# Shaping a minibinder against a DUF4352 protein

The target was a DUF4352 domain-containing protein from Dethiosulfatarculus sandiegensis: MVLALAAFFMAGCAATKPTPPKPESFACAAKGNLVRSLVPEAKLTGFDCHFAKYKNVKSLYFRVSLKNVSSEPQRFRVNIFLENGKAVGGLVPRKGKPPVLKPGQEVTVKYPVQGMDQKPKSVTLMVKSASY

The starting design was an 81-residue minibinder: GEEEDFDEEEFLRKQRKLFRKYAKKGSDAFEKFMRRFRKAAGGNDKKFQRLLKRFFERFDEEFDRFMERFRFFRQDDDEDQ

The two are predicted to dock like this:
């Protein structure tokens, strides 16, 4: 029986969660307009977009979560290409000694497209192995 | 003939040769370089994406290092790195 729980939440403050999510996120591209190409060692565990300020200008952010699903340390390179000819991305991880994801390790990285204030029409996401 | 006898292998080979020249000049020149792929695709978004995928699948360490140095690295948040 959870009547007190329900009443407590309604009476309190709608039980606001202590960690509200980041600004509203959305799918980076409409269904069918996302092309993905990842090496077998990488698993895409999250890929979404949001708007936020970058250098004081509303900008599109790609949020990419990757997991090393191989049995070896891995470094990856992320490339994201847009229909307007822009590209963003980088090495994952960017630093470390050595700069690798251990087997099973997962990381989330963000890539701003400075000044892009509209949702992309199409997105090409590529993840390759990189040397270290 | 750009569209009727389009040879993808020859196109990609030519773009690889040009890439170093354009990549040295920064992001504006790189956008012009990327438009060559859009023009070759003739407005077909899936062909554009396929050509890009095929081109960048051949990236080696030298090009990765070059991309890192010359304006293709855009990462705002590195609290985890």
């Amino acid at each position: 029986m959870v009547l007190a729980l329900a009443a407590f939440f309604m009476a309190g403050c709608a039980a606001t969660k202590p960690t509200p999510p980041k600004p509203e996120s959305f799918a980076c591209a409409a269904k069918g307009n996302l092309v993905r190409s990842l090496v077998p060692e990488a698993k895409l565990t999250g890929f979404d977009c949001h708007f936020a300020k970058y250098k004081n200008v509303k900008s599109l952010y790609f949020r990419v979560s990757l997991k090393n699903v191989s049995s070896e340390p891995q470094r990856f390179r992320v490339n994201i290409f847009l229909e307007n000819g822009k590209a963003v991305g980088g090495l994952v991880p960017r630093k470390g000694k050595p700069p690798v994801l251990k087997p099973g390790q997962e990381v989330t990285v963000k890539y701003p497209v400075q000044g892009m204030d509209q949702k992309p029409k199409s997105v090409t996401l590529m993840v390759k192995s990189a040397s270290y | 003939g750009e569209e009727e006898d389009f040879d993808e292998e020859e196109f990609l080979r030519k773009q690889r040769k040009l890439f170093r020249k354009y990549a040295k000049k920064g992001s504006d020149a790189f956008e012009k370089f990327m438009r060559r792929f859009r023009k070759a695709a003739g407005g077909n978004d899936k062909k554009f994406q396929r050509l890009l995928k095929r081109f960048f699948e051949r990236f080696d360490e030298e090009f990765d290092r070059f991309m890192e140095r010359f304006r293709f690295f855009r990462q705002d948040d590195d609290e985890d790195q």

The site lay mostly on the target's β-strands. It offered nonpolar side chains (V35, F81, M126), polar ones (S37, N79, T124) and basic ones (R77, K86, K128), with E83 and N84 in an adjoining loop. The binder faced it with helices 2, 3 and 4 and a C-terminal tail.

All structures and effects on binding were computed rather than measured. Each candidate was made from the working design, the best so far, and ranked against it. Changes always refer to binder residues.

## 1. L52Y and K53Q

In helix 3, L52 rested against target F81, and K53 against target S37. The candidate ranked worse, and its position on the target was uncertain. Tyrosine may have been too bulky beside F81, but the two changes could not be separated.

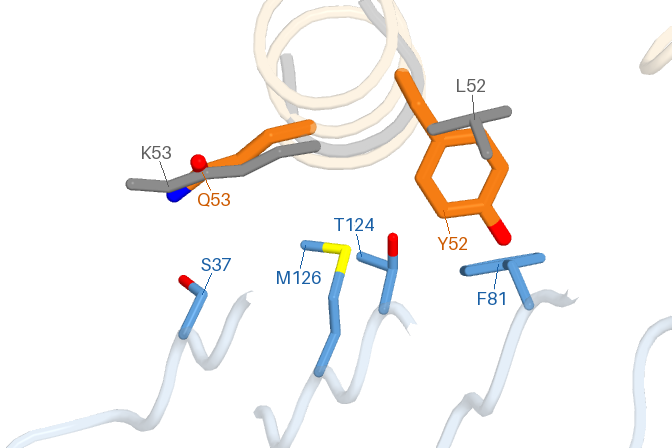
L52Y and K53Q laid onto the earlier pose near target S37, F81, T124 and M126, with old side chains gray, new ones orange and target residues blue. These views use one predicted model apiece and draw its polar contacts as dashes; the description keeps to bonds found in a majority of the models.

## 2. E61K, F73L and D76N

E61 in helix 4 had no lasting target contact. In the tail, F73 brushed target G89, G90 and R94, while D76 hydrogen-bonded to target Y61 and lay against P112. Together the changes ranked worse. No reliable binding arrangement emerged, leaving the cause open.

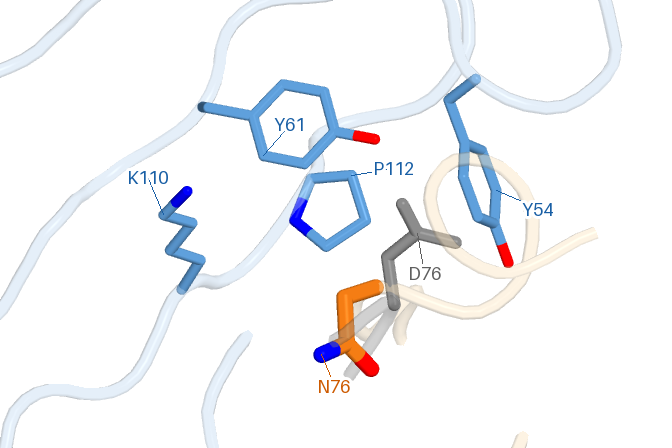
D76N laid onto the earlier pose, with target Y54, Y61, K110 and P112.

## 3. N44S, E57K and Q75H

Loop residue N44 made no consistent contact. E57 in helix 3 grazed target S37, M126 and K128, and Q75 in the tail skimmed target L91, R94 and V109 through P112. This combination ranked worse and could not be placed with confidence. Such faint original contacts offered no explanation.

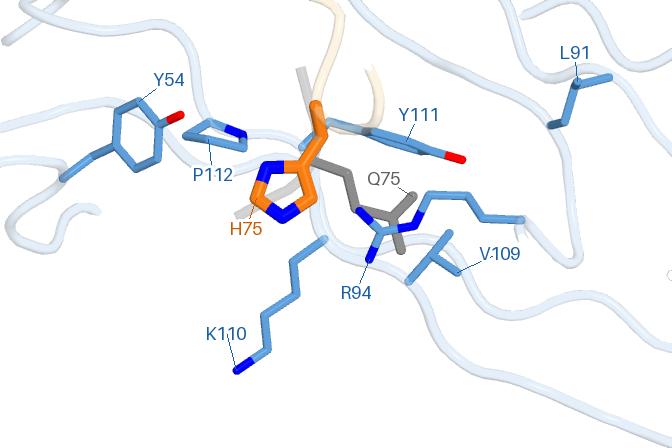
Q75H with target L91, R94 and V109 through P112.

## 4. E31D, F56Y and F59I

E31 in helix 2 formed a salt bridge with target K86. F56 in helix 3 covered target F81 and M126, its backbone hydrogen-bonding to K128, which loop residue F59 only brushed. The result ranked worse, with no dependable pose. Aspartate may have fallen short of K86, or the tyrosine hydroxyl may have suited the nonpolar patch poorly.

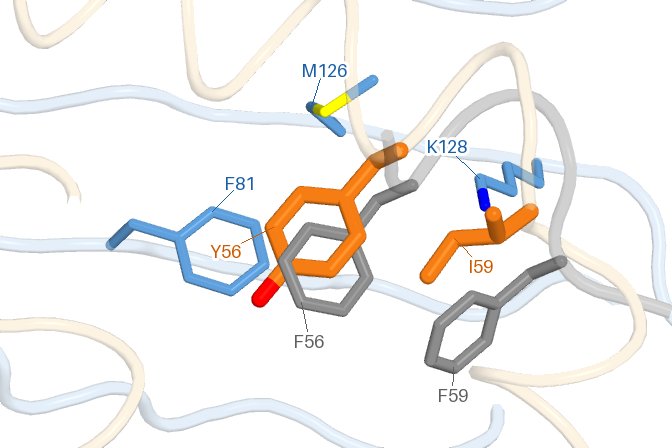
F56Y and F59I with target F81, M126 and K128.

## 5. D45I, K53V and R74N

In helix 3, D45 grazed target K121 and K53 leaned on target S37. R74 in the tail lightly touched target G89 and K110 through P112. The candidate ranked far better and became the working design.

The new contacts were all light: I45 with target K121 and S122, V53 with target V35, S37, T124 and M126, and N74 with target Y54, V88, G89 and Y111. Binder R35 gained a hydrogen bond to the target's N84 backbone, while R38 lost one to the E83 backbone. Valine plausibly suited its partly nonpolar surroundings, and removing arginine may have eased repulsion near target K110, but neither was tested alone.

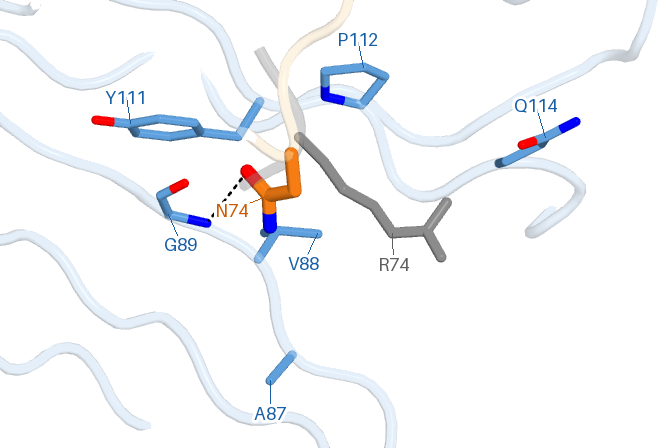
R74N with target V88, G89, Y111 and P112.

## 6. Q49E and E79K

Q49 in helix 3 lay against target V35 and hydrogen-bonded to T124 and the backbones of N33 and V123. E79 in the tail grazed target K110. The pair ranked far worse, and the pose became uncertain. Glutamine's amide can donate hydrogen bonds to backbone carbonyls, whereas charged glutamate cannot, making Q49E the likelier cause.

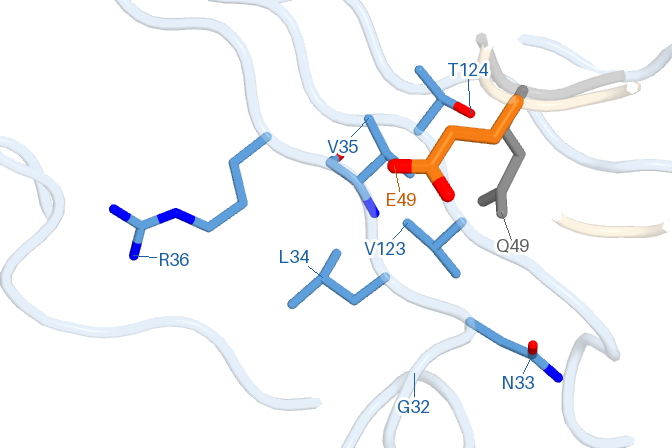
Q49E laid onto the earlier pose, with target N33, V35, V123 and T124.

## 7. M34Y and F56E

M34 in helix 2 sat against target F81 and G85, while F56 covered target F81 and M126 and made its backbone bond to K128. Changing both gave a candidate that ranked far worse.

Y34 added contacts with target L82 and E83, including a hydrogen bond to the L82 backbone. E56 formed a salt bridge with target K128 but left F81, and binder F63 lost target N79. The new polar bonds probably could not make up for the missing aromatic packing.

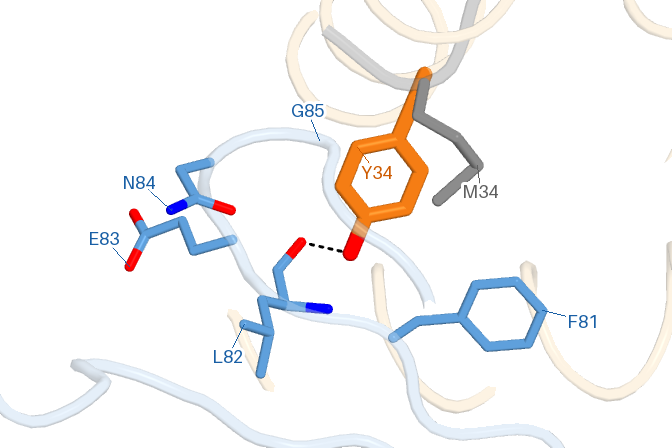
M34Y with target F81, L82, E83 and G85.

## 8. F63Y, R71Y and F72K

F63 in helix 4 rested on target N79 and F81; R71 and F72 in the tail had no regular partners. This candidate ranked worse. Y63 kept both contacts and hydrogen-bonded to target N79, Y71 brushed target A87, and K72 stayed free. Burying a hydroxyl may have cost more than its bond returned, though the contacts did not settle this.

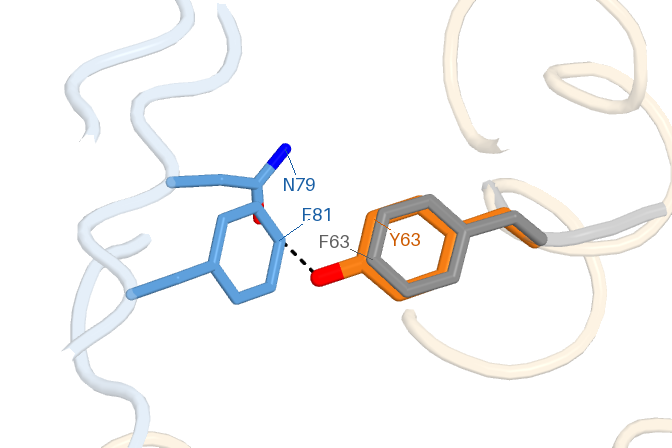
F63Y with target N79 and F81.

## 9. R35K, R71K and E79R

R35 in helix 2 lay against target N84 and bonded to its backbone, close to the like charge of K86. R71 was free, and E79 grazed target K110. The candidate ranked about the same and was not kept. K35 retained the packing without the bond, K71 stayed free, and R79 met target V109 and K110, bonding to the latter's backbone. Small gains and losses may have cancelled.

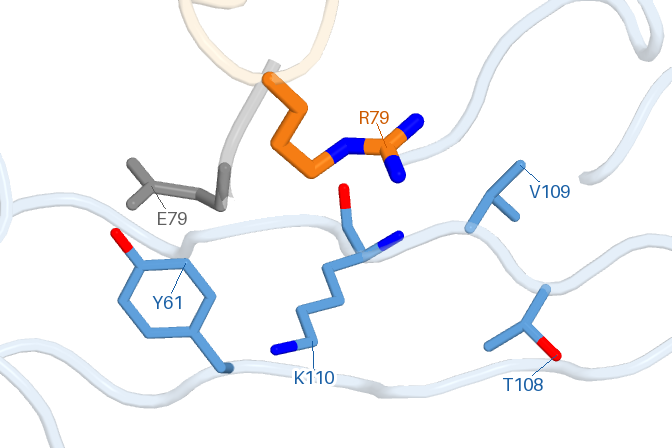
E79R with target V109 and K110.

## 10. M34L, R38Y and D76N

In helix 2, M34 contacted target F81 and G85, and R38 now only grazed target E83. D76 lay against target Y54. These changes ranked better, and all were carried forward.

L34 preserved methionine's contacts, Y38 settled against target E83, and N76 lightly touched target Y61, K110 and P112. Binder E31 gained packing on target K86, while F56 lost its backbone bond to target K128. Helix 2 may have seated more snugly. D76N had also appeared in candidate 2, so its own contribution remained unclear.

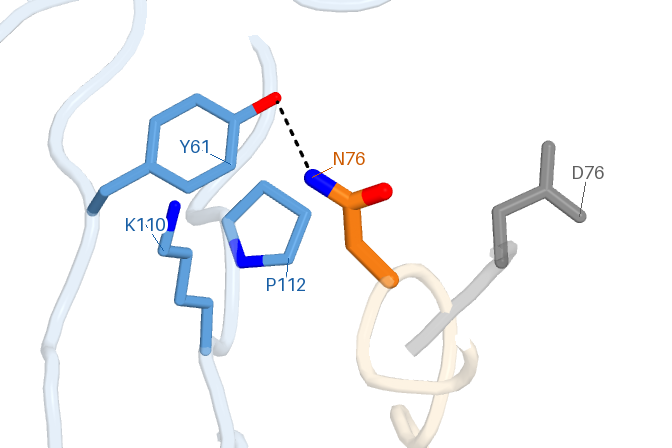
D76N with target Y61, K110 and P112, the old binder laid onto the new pose.

## 11. L34I and D78N

L34 touched target F81 and G85, while D78 in the tail had no stable partner. The ranking barely moved, and the working design stood. I34 kept only target G85, and N78 reached target V109. Either the F81 contact at this position was dispensable or the tail compensated.

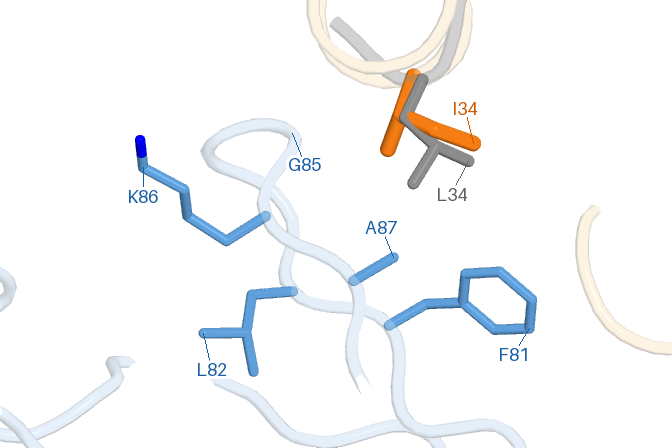
L34I with target F81 and G85.

## 12. K46L and E57N

In helix 3, K46 hydrogen-bonded to the target's G32 backbone, and E57 to target S37. The candidate ranked level with the working design and was set aside. Both bonds gave way to glancing contacts, and binder D64 lost a salt bridge with target K128. These polar links apparently contributed little.

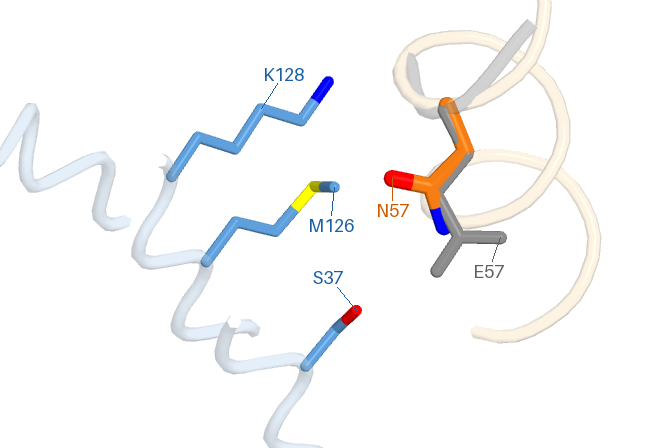
E57N with target S37, M126 and K128.

## 13. A29G and E57K

A29 in helix 2 had no persistent target contact, and E57 bonded to target S37. This pair ranked better and entered the working design.

G29 remained out of contact, and K57 kept the S37 bond despite the reversed charge. The tail shifted: binder N74 and the F73 backbone bonded to target R77, and Q75 took over from F73 against target V88. Binder D64 lost its salt bridge with target R77. The rearrangement may have helped, but the local contacts did not explain the gain, and E57K had ranked worse in the combination of candidate 3.

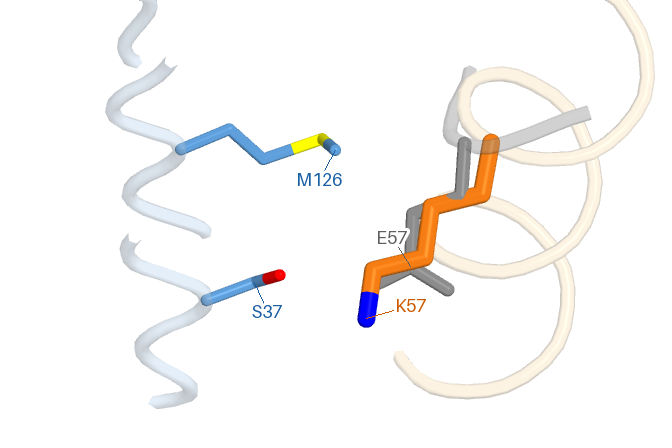
E57K with target S37 and M126.

## 14. R35P, F48I and D77E

R35 held the target's N84 backbone, F48 in helix 3 lay on target L82 and E83, and D77 in the tail was free. The outcome ranked far worse.

P35 touched target G85 instead, I48 had no lasting contact, and E77 bonded to target Y54. Binder F30 lost target A87, and E31 lost its packing on target G85 and K86. Proline probably distorted helix 2, and removing the F48 ring may have compounded the damage.

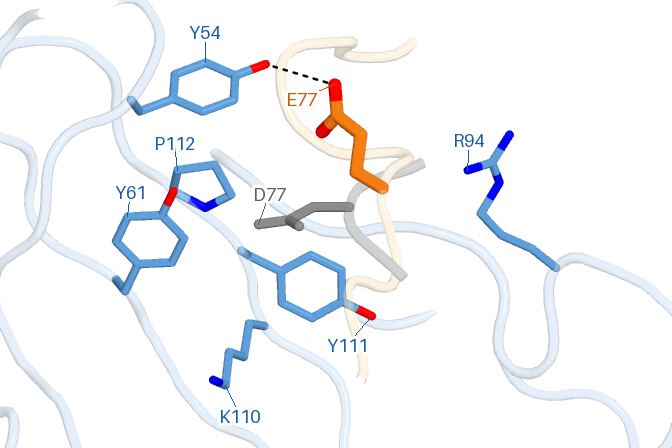
D77E with target Y54, Y61, K110 and P112.

## 15. K14R, E61K and D77N

K14 in helix 1, E61 and D77 all lacked consistent target contacts. The candidate ranked essentially the same and was not adopted. R14 and K61 stayed free, while N77 met target K110 and bonded to its backbone. A bond from a presumably mobile tail seemed to add little.

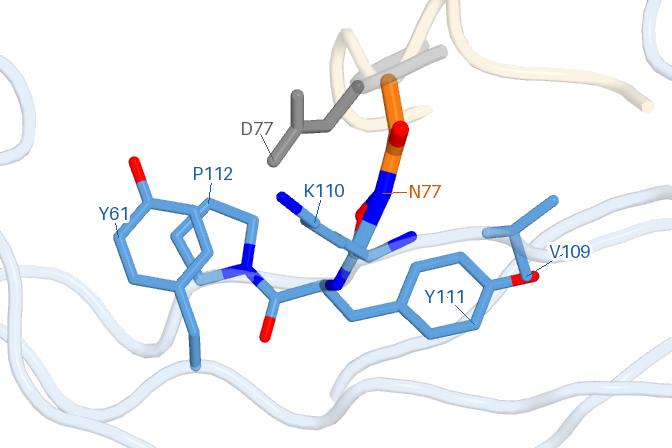
D77N with target V109, K110 and Y111.

## 16. D60E, E68Q and N74L

In helix 4, D60 formed a salt bridge with target K128 and E68 grazed target R77, to which N74 hydrogen-bonded. No clear difference in rank followed, so the working design remained. E60 touched target K128 without the bridge, Q68 still grazed R77, and L74 moved onto target P112. Binder F73 and Q75 lost bonds to the target, suggesting that the tail had comparable alternative arrangements.

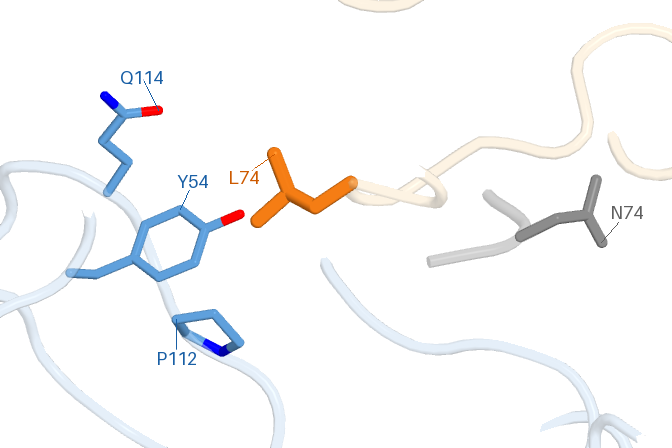
N74L with target Y54, P112 and Q114, the old binder laid onto the new pose.

## 17. R35K and R36K

R35 bonded to the target's N84 backbone, while its helix 2 neighbour R36 had no regular partner. The candidate ranked about equally and was not retained. K36 stayed free, and K35 again kept the packing without the bond, suggesting that this bond was dispensable.

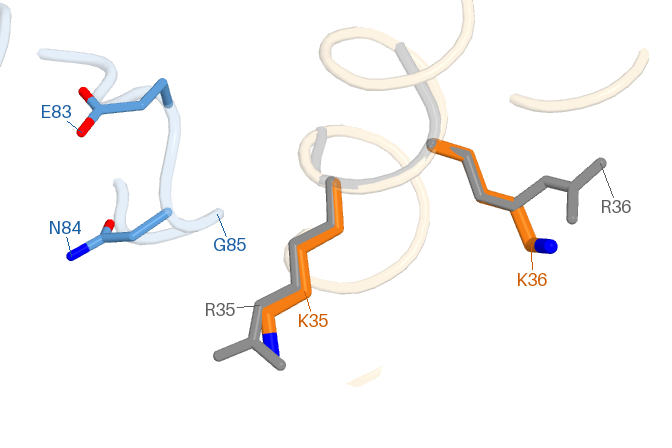
R35K and R36K with target E83, N84 and G85.

## What the predictions favor

Candidate 13 was the best overall. It ranked far better than the start and had a confidently predicted interface, carrying A29G, M34L, R38Y, D45I, K53V, E57K, R74N and D76N.

Its sequence was: GEEEDFDEEEFLRKQRKLFRKYAKKGSDGFEKFLRRFYKAAGGNIKKFQRLLVRFFKRFDEEFDRFMERFRFFNQNDDEDQ

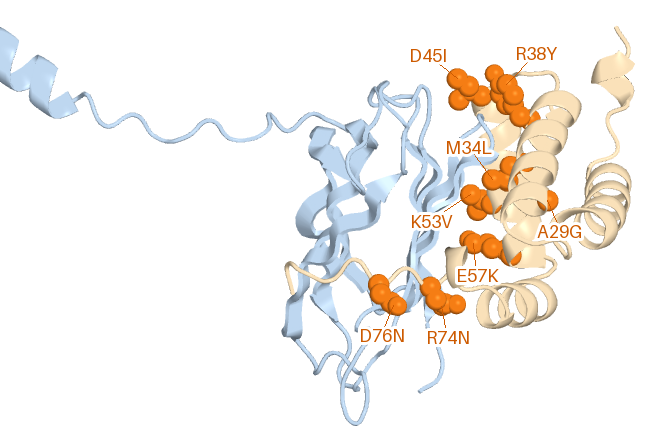
The final complex, with the target pale blue, the binder pale orange and side chains that differ from the start as orange spheres.

The predictions favored nonpolar cover for target F81, supplied by binder F30, L34, L52, F56 and F63, with V53 joining F56 on target M126. Binder F48 and Y38 set aromatic rings against target E83. Position 49 appeared to need a neutral amide, able to bond with target T124 and the nearby backbone.

Around this core, binder E31 paired with target K86, and D60 and D64 with target K128, although either K128 bridge could be lost with little change in rank. Position 35 accepted arginine or lysine, and new tail bonds did not reliably improve predicted binding.

Because changes came in groups, the warnings remain inferences. The predictions argued against a charge at binder position 49 or 56, tyrosine at 52, 56 or 63, proline in helix 2 and loss of the ring at 48. Above all, they favored preserving the packing around target F81 over trading it for extra polar bonds.